Engineer: A tryptophan in a loop stands out at this site, beside strands rich in hydrophobic side chains. The target is a VOC family protein from Actinomycetota, possibly just one domain of it, and the binder is an antibody Fv.

Target sequence: MTVVVSGLHHVSIRVQDPDRARDFYEKTLGLPFIEIPVDRAYVAGWKGHPPEGKLLATQIGSTFLILAPPLEGTPDDDRFSERRIGVDHLAFGVDDPAVLEEVVSALEAASVPTAGIEIDPVLGKSYVAFRDPDNVQWEFYLAT

Starting design: VH: EVQLVESGGGLVQPGGSLRLSCAASGFTFGFSFMTWVRQAPGKGLEWVSVIYGEEYTYYADSVKGRFTISRHNSKNTLFLQMNSLRAEDTAVYYCARNDFFLQRSVWGQGTTVTVSS VL: DIQMTQSPSSLSASVGDRVTITCRASQSVAIFLNWYQQKPGKAPKLLIFAANTLQTGAPSRFSGSGSGTDFTLTISSLQPEDFATYYCQQYKSLKFGTFGQGTKLEIK

Computed backbone of the complex, before any changes:
Amino acid sequence: MTVVVSGLHHVSIRVQDPDRARDFYEKTLGLPFIEIPVDRAYVAGWKGHPPEGKLLATQIGSTFLILAPPLEGTPDDDRFSERRIGVDHLAFGVDDPAVLEEVVSALEAASVPTAGIEIDPVLGKSYVAFRDPDNVQWEFYLAT
Amino acid sequence: EVQLVESGGGLVQPGGSLRLSCAASGFTFGFSFMTWVRQAPGKGLEWVSVIYGEEYTYYADSVKGRFTISRHNSKNTLFLQMNSLRAEDTAVYYCARNDFFLQRSVWGQGTTVTVSS
Amino acid sequence: DIQMTQSPSSLSASVGDRVTITCRASQSVAIFLNWYQQKPGKAPKLLIFAANTLQTGAPSRFSGSGSGTDFTLTISSLQPEDFATYYCQQYKSLKFGTFGQGTKLEIK
Repeated sequence: MTVVVSGLHHVSIRVQDPDRARDFYEKTLGLPFIEIPVDRAYVAGWKGHPPEGKLLATQIGSTFLILAPPLEGTPDDDRFSERRIGVDHLAFGVDDPAVLEEVVSALEAASVPTAGIEIDPVLGKSYVAFRDPDNVQWEFYLAT
Repeated sequence: EVQLVESGGGLVQPGGSLRLSCAASGFTFGFSFMTWVRQAPGKGLEWVSVIYGEEYTYYADSVKGRFTISRHNSKNTLFLQMNSLRAEDTAVYYCARNDFFLQRSVWGQGTTVTVSS
Repeated sequence: DIQMTQSPSSLSASVGDRVTITCRASQSVAIFLNWYQQKPGKAPKLLIFAANTLQTGAPSRFSGSGSGTDFTLTISSLQPEDFATYYCQQYKSLKFGTFGQGTKLEIK
């Protein structure tokens, strides 16, 4: 049996501070978000979710990126680490190489560490790597 | 599989009241933004009201204080209570689910409300 | 609170024509804009969401562009079944999804 999917529908990232995360993704990266209020009935079946709050979401083509508040009991100083078994990094695909130059300029202007434009030695494609405020590893990766 | 069916429209005098119903099937009702949208004869679409869960209700200024949106989750039914009706409330009223996360919208066929002496 | 203005209010075109309809928001809605098609006596159907993403099952001759305050719906080669009224709707606030006034497309 082969399962046919229409794509990756969404990725949800836990962030310590949704407003801080929104500032980074919107102001530095230019990704606009909308607020989705979390109804009490909606969260009643989810352990560890805040009883009230909001999700932040943006669309990236047919895929959503969701920023969610921490689960109950999350340590205040917890951050992403690729040393834990699970996700290593995420990447935005871009078709226009000029976007990579714009991203580097925006990251530098915001004092976000980056090595600039790098080359993937396996595929020969250009990319820009960086971390969000919760240390999540991201790339902008040339898809063409 | 997903269906919305409106009912409760009819002829009513100015100042009167009417209650619209929208029966939903094929989805989990309590997790959707449920919306009433109306369309006066020969006119465009006008957003009227929205409910999310039991606590988040919002209204267009033209109906605020006169209309009340509500829902009965166990019966998968959305309601619009319309009081103090005016001639300008005459329209086809659509029940809709505009689902940001499912990237689709589902609309009923509409129910006609006529406010006339 | 966000007002949506469509242009033109109506237009006539022939089968095979390229048709362009515009929508302007009174303040930025970023990419959060839908396009709907409504045929007489029917409920609206979603064609495009997120300004430029074609709804599953919608014909590929429909496309959307724009961001911020200015948006465009394009039909690359008009077909007889495209006779309808087209609406834009902003959803920057999921609570207050206002519509443009509509553009009636008539086929000559």

Where does the antibody sit?

Analyst: Every structure here is computed, and each change in binding reflects a model's assessment of the interface rather than a measurement. Numbering runs sequentially along each chain, with binder residues marked heavy or light. Heavy CDR-H3 lies against the target's hydrophobic strands, CDR-H2 meets target P37 through D39, and the light chain covers the area around target P32, I34 and Q59. The best design so far is the template for each step.

Engineer: The first step pairs heavy Y56→F with light Y91→L. Would that variant bind weaker than the template, or stronger?

Analyst: Weaker, the model predicts. In the template, heavy Y56 in CDR-H2 rests against target P37, V38 and D39, while light Y91 in CDR-L3 hydrogen-bonds to target Q59. Both mutations remove a hydroxyl, and leucine gives up the ring too. The variant cannot be placed reliably, and neither mutation can be blamed individually.

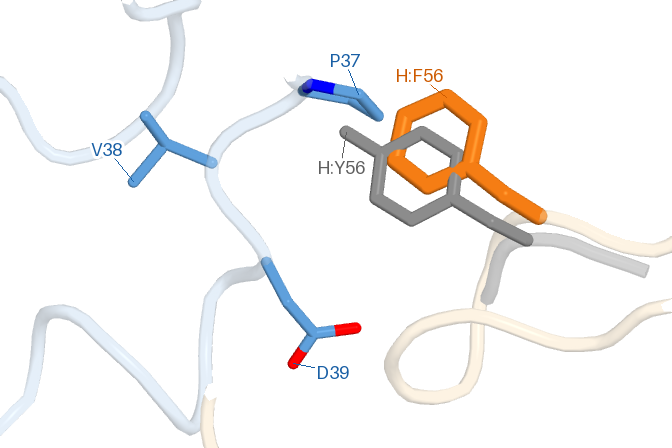
Heavy Y56→F laid onto the earlier pose near target P37, V38 and D39, with the old side chain gray, the new one orange and target residues blue. Dashes in these pictures mark polar contacts in a single prediction; some don't hold up in repeat predictions, and the text doesn't count them.

Engineer: Say whether light F49→L hurts or helps binding.

Analyst: It is predicted to hurt. Light F49 is a framework residue, yet it touches target Q59. With leucine, the binding arrangement becomes uncertain. A flat ring may support the glutamine side chain better than a smaller, branched group does.

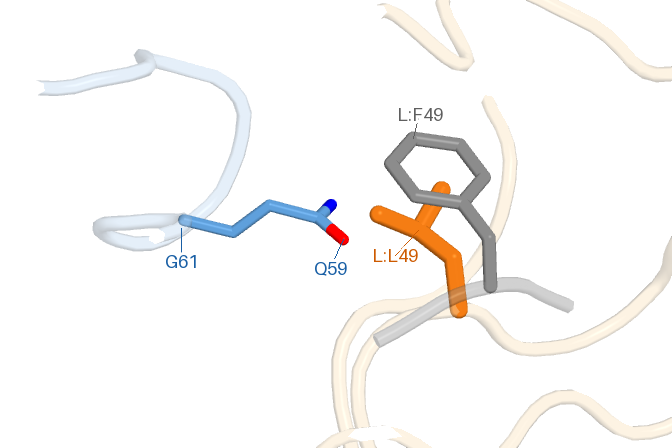
Light F49→L beside target Q59 and G61.

Engineer: Is light K92→R an upgrade?

Analyst: No, more of a sidegrade in predicted binding. The lysine, in CDR-L3, only grazes target I34. Arginine forms a salt bridge with target E26 and a hydrogen bond to the backbone of target F33, but it also approaches the positive target R22. Meanwhile, heavy F33 and Y52 lose touch with target P37. Gains and losses plausibly cancel, and the template stays as it is.

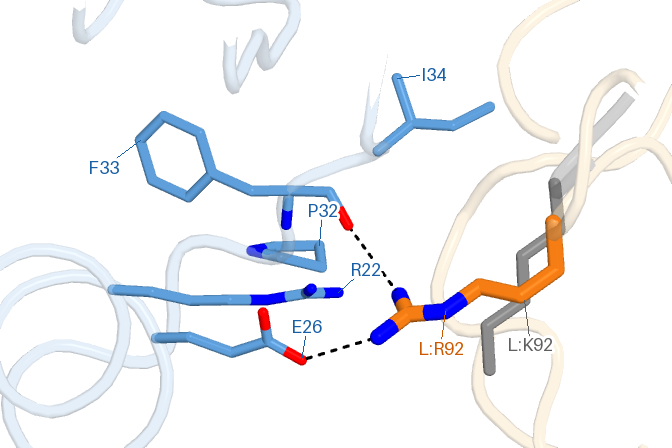
Light K92→R with target R22, E26, P32, F33 and I34.

Engineer: Is heavy E54→L together with heavy F101→S neutral as far as binding goes?

Analyst: No, it is modelled as detrimental. Heavy E54 in CDR-H2 makes a backbone hydrogen bond to target D39. Heavy F101 in CDR-H3 makes one to target H9 and sets its ring against target I36, A57 and I66. A small, polar serine would leave that greasy surface uncovered, but the variant has no dependable pose, and the two effects cannot be separated.

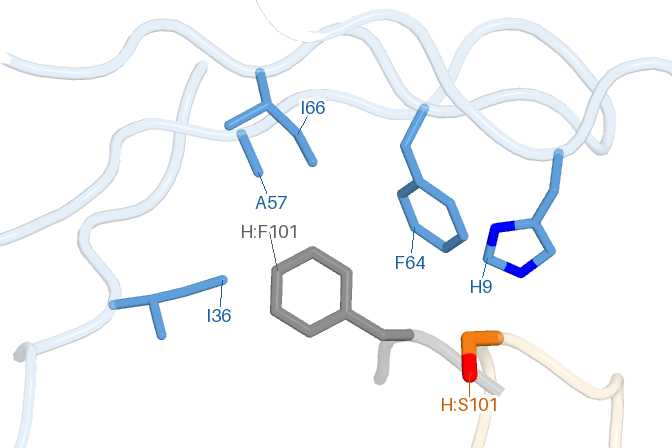
Heavy F101→S laid onto the earlier pose, with target H9, I36, A57, F64 and I66.

Engineer: Does light L94→V represent an improvement?

Analyst: No, a predicted regression. Light L94 in CDR-L3 nestles against target I34 and I36, and with valine the model finds no convincing fit. Valine is also hydrophobic, but it is shorter and branches nearer the backbone, so it may not reach those isoleucines.

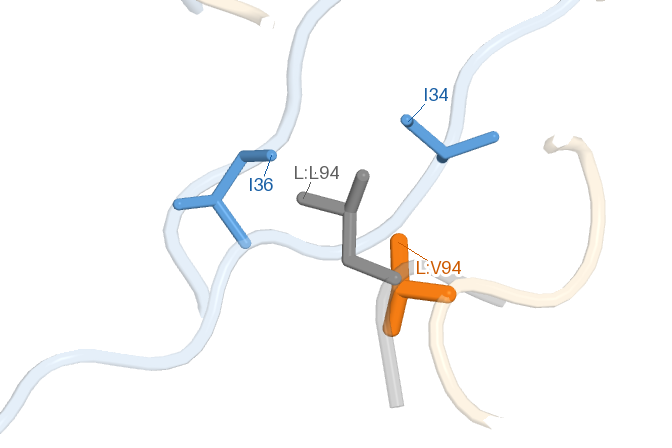
Light L94→V next to target I34 and I36.

Engineer: Would heavy Y56→N combined with light I31→F bind weaker or stronger?

Analyst: Stronger, by the prediction. Light I31 in CDR-L1 merely brushes target P32 and Q59, whereas phenylalanine settles against both. Heavy N56 gives up the tyrosine's contacts with target P37, V38 and D39 and makes no consistent ones of its own. The added ring is an appealing explanation, but neither mutation is tested alone. Both enter the template.

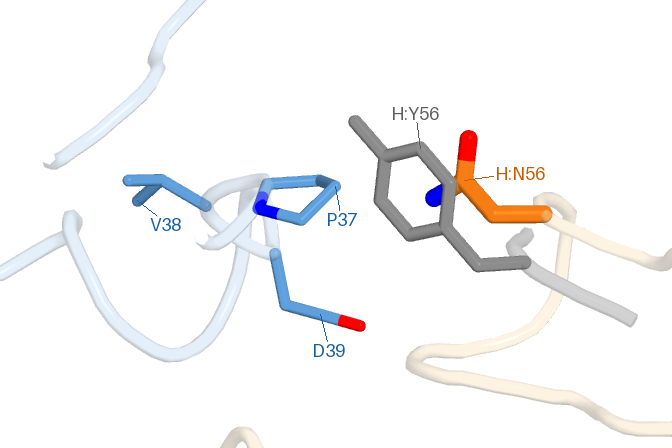
Heavy Y56→N near target P37, V38 and D39.

Engineer: Does heavy Q103→R hurt or help?

Analyst: It hurts, according to the model. In this template, the CDR-H3 glutamine leans on target F64. Arginine keeps that contact, touches target S62 and hydrogen-bonds to its backbone. Those additions do not explain the decline, though there may be a cost to placing a charge beside a hydrophobic patch.

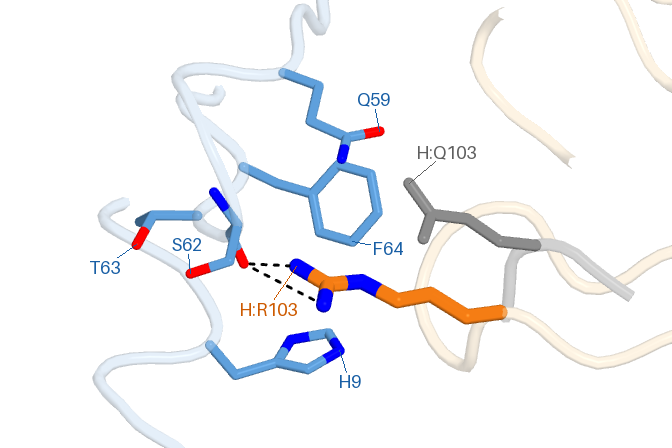
Heavy Q103→R with target H9, Q59, S62, T63 and F64.

Engineer: Is light L94→F an upgrade?

Analyst: No, a computed downgrade. Leucine now contacts target I34, while phenylalanine meets target P37 instead. Heavy F101 also changes partners, gaining packing with target H9 and losing it with target A57. Since valine fares worse too, this position seems to need a particular shape as well as hydrophobicity.

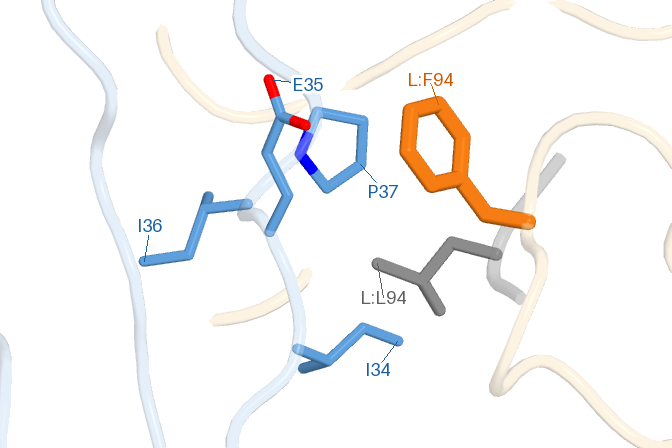
Light L94→F along target I34, E35, I36 and P37.

Engineer: Is heavy F101→Y a neutral change?

Analyst: No, it is predicted to be highly detrimental. The phenylalanine sits among target I36, A57, F64 and I66, with a backbone hydrogen bond to target H9. Tyrosine adds only a hydroxyl, yet no trustworthy pose emerges. The likely inference is that this nonpolar pocket accommodates a polar group poorly, which would also fit the variant containing serine.

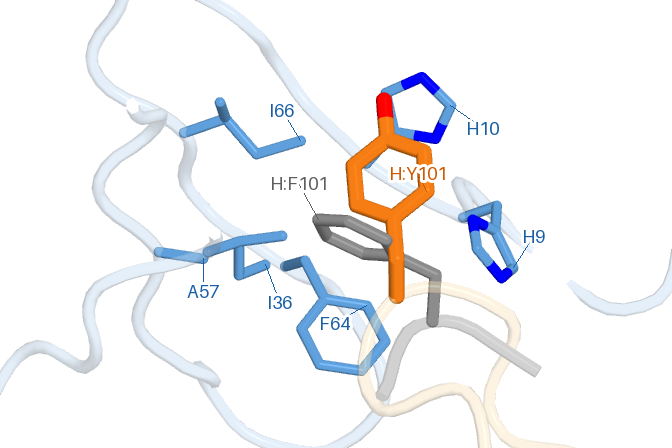
Heavy F101→Y among target H9, H10, I36, A57, F64 and I66.

Engineer: Does heavy Y52→F improve binding?

Analyst: Yes, a predicted improvement. The CDR-H2 tyrosine touches target P37, and phenylalanine keeps that contact while also reaching target I36. Elsewhere, light K95 gains a salt bridge with target E35. Shedding the hydroxyl may let the ring sit more snugly on the hydrophobic strand. This mutation joins the template.

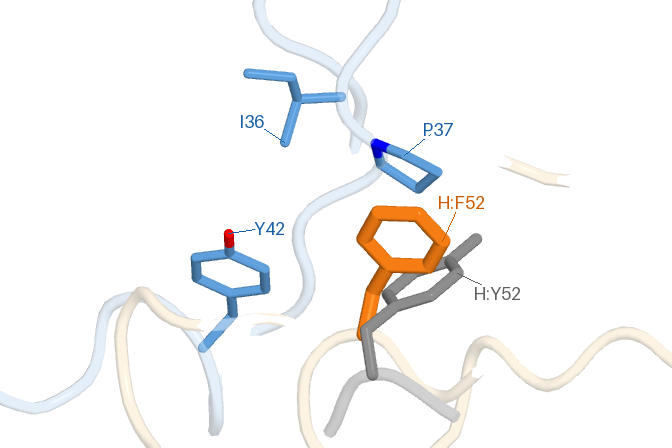
Heavy Y52→F with target I36, P37 and Y42.

Engineer: Would light Y91→F bind weaker or stronger?

Analyst: Much weaker, the prediction says. In the current template, light Y91 has only a glancing contact with target I34, and its original hydrogen bond to target Q59 is absent. Even so, phenylalanine leaves the pose unresolved. The target contacts do not account for this. The hydroxyl might help organize the antibody's own loops, but that is conjecture.

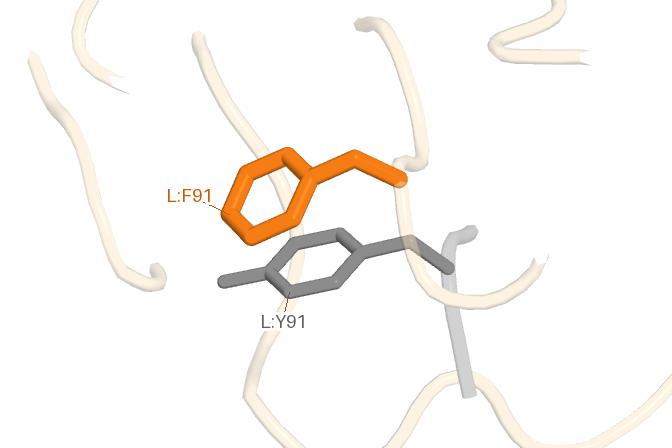
Light Y91→F, with no target residue near enough to be drawn.

Engineer: Say whether heavy N56→W hurts or helps.

Analyst: It hurts badly in the model. The asparagine by now touches target P37, and tryptophan does the same. Heavy F33 gains contact with target P37, and heavy F52 with target D39. However, heavy F52 leaves target I36, heavy F31 leaves target W46, the loop tryptophan, and light K92 loses the salt bridge it has in this template with target E26. The bulky ring may shift the whole antibody, disturbing distant contacts.

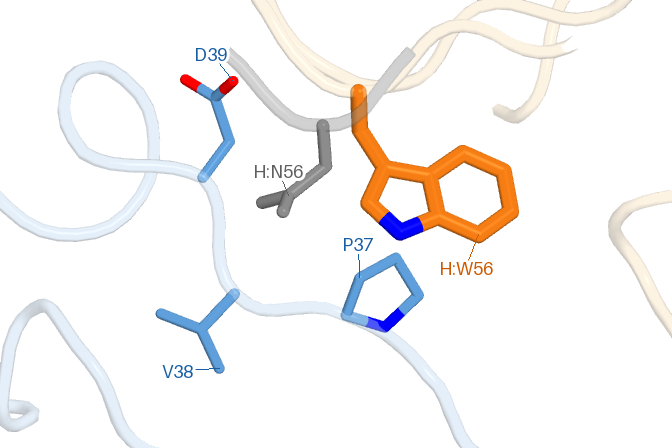
Heavy N56→W beside target P37, V38 and D39.

Engineer: Is light L94→P an upgrade?

Analyst: No, a steep predicted downgrade. Leucine lies against target I34, and the proline variant has no credible placement. Proline shortens the side chain's reach and constrains the backbone, so it may also reshape CDR-L3. Like valine and phenylalanine, it fails to stand in for leucine.

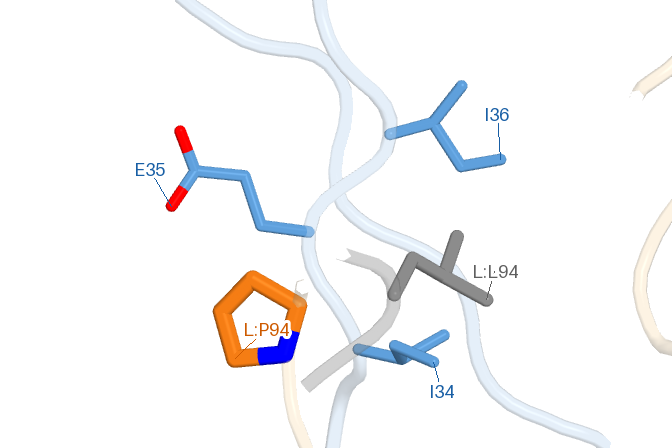
Light L94→P by target I34, E35 and I36.

Engineer: Is light K92→R neutral on the current template?

Analyst: No, it is predicted to be beneficial. Here lysine already pairs with target E26 and hydrogen-bonds to the backbone of target F33. Arginine keeps the salt bridge, loses the hydrogen bond and comes near the like-charged target R22, so the contacts alone do not explain the gain. Its broad guanidinium group may engage the glutamate better, and this time the heavy chain loses no contacts. The mutation is carried forward, and its earlier neutral result suggests that context matters.

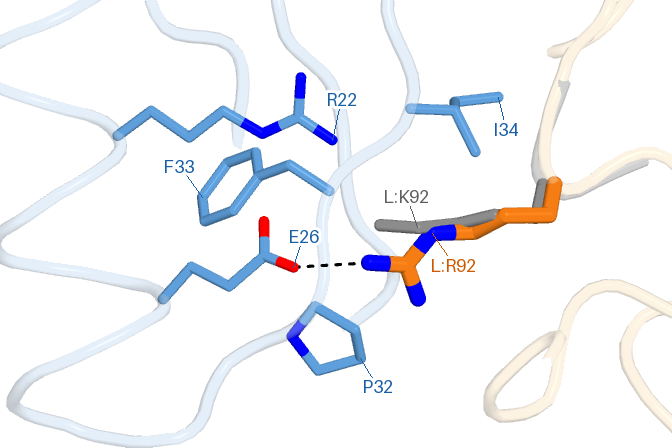
Light K92→R among target R22, E26, P32, F33 and I34.

Engineer: Does heavy G53→N represent an improvement?

Analyst: No, a modelled regression. The CDR-H2 glycine just skims target D39 and Y42. Asparagine makes firmer contact with target D39, but heavy E54 loses its backbone hydrogen bond to that residue. Heavy F52 also parts from target Y42, and heavy F31 from target W46. Glycine's small size or backbone freedom probably lets the loop lie close.

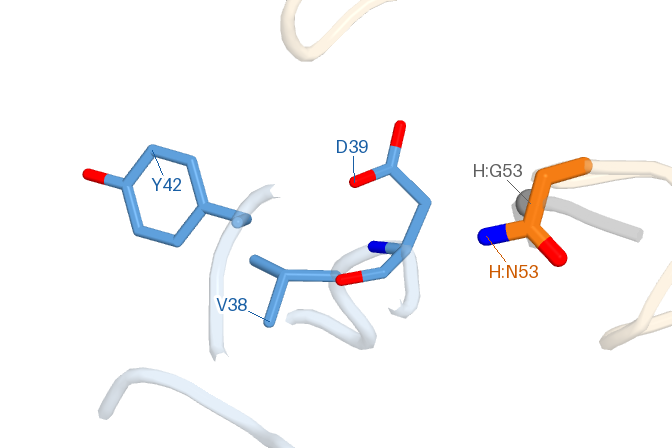
Heavy G53→N near target V38, D39 and Y42.

Engineer: Which design comes out best overall?

Analyst: The one carrying heavy Y52→F and Y56→N with light I31→F and K92→R. Its predicted binding is far better than the starting design's, although confidence in the interface is only moderate.

Final design: VH: EVQLVESGGGLVQPGGSLRLSCAASGFTFGFSFMTWVRQAPGKGLEWVSVIFGEENTYYADSVKGRFTISRHNSKNTLFLQMNSLRAEDTAVYYCARNDFFLQRSVWGQGTTVTVSS VL: DIQMTQSPSSLSASVGDRVTITCRASQSVAFFLNWYQQKPGKAPKLLIFAANTLQTGAPSRFSGSGSGTDFTLTISSLQPEDFATYYCQQYRSLKFGTFGQGTKLEIK

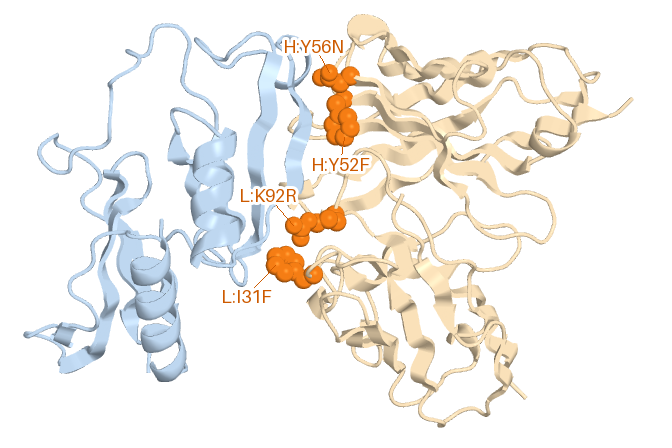
The final complex, with the target pale blue, the binder pale orange and side chains that differ from the start shown as orange spheres.

Engineer: What does this target want from a binder?

Analyst: The predictions favor nonpolar rings at the center. Heavy F100 and F101 together cover target I34, I36, A57, F64 and I66, with leucine preferred beside them at light 94. Phenylalanine at heavy 52 suits target P37 and Y42, and heavy F31 reaches target W46 and L55. Light F31 and F32 cover the area around target P32, though light F31 is supported only as part of a pair. At the rim, positive side chains meet acidic ones: light R92 with target E26, and light K95 with target E35.

The predictions also favor keeping heavy G53 and Q103 and light F49 and Y91, even where their contacts look modest. They argue against a hydroxyl at heavy 101, tryptophan at heavy 56, and valine, phenylalanine or proline at light 94. They also caution against adding a local contact at the expense of those across the rest of the interface.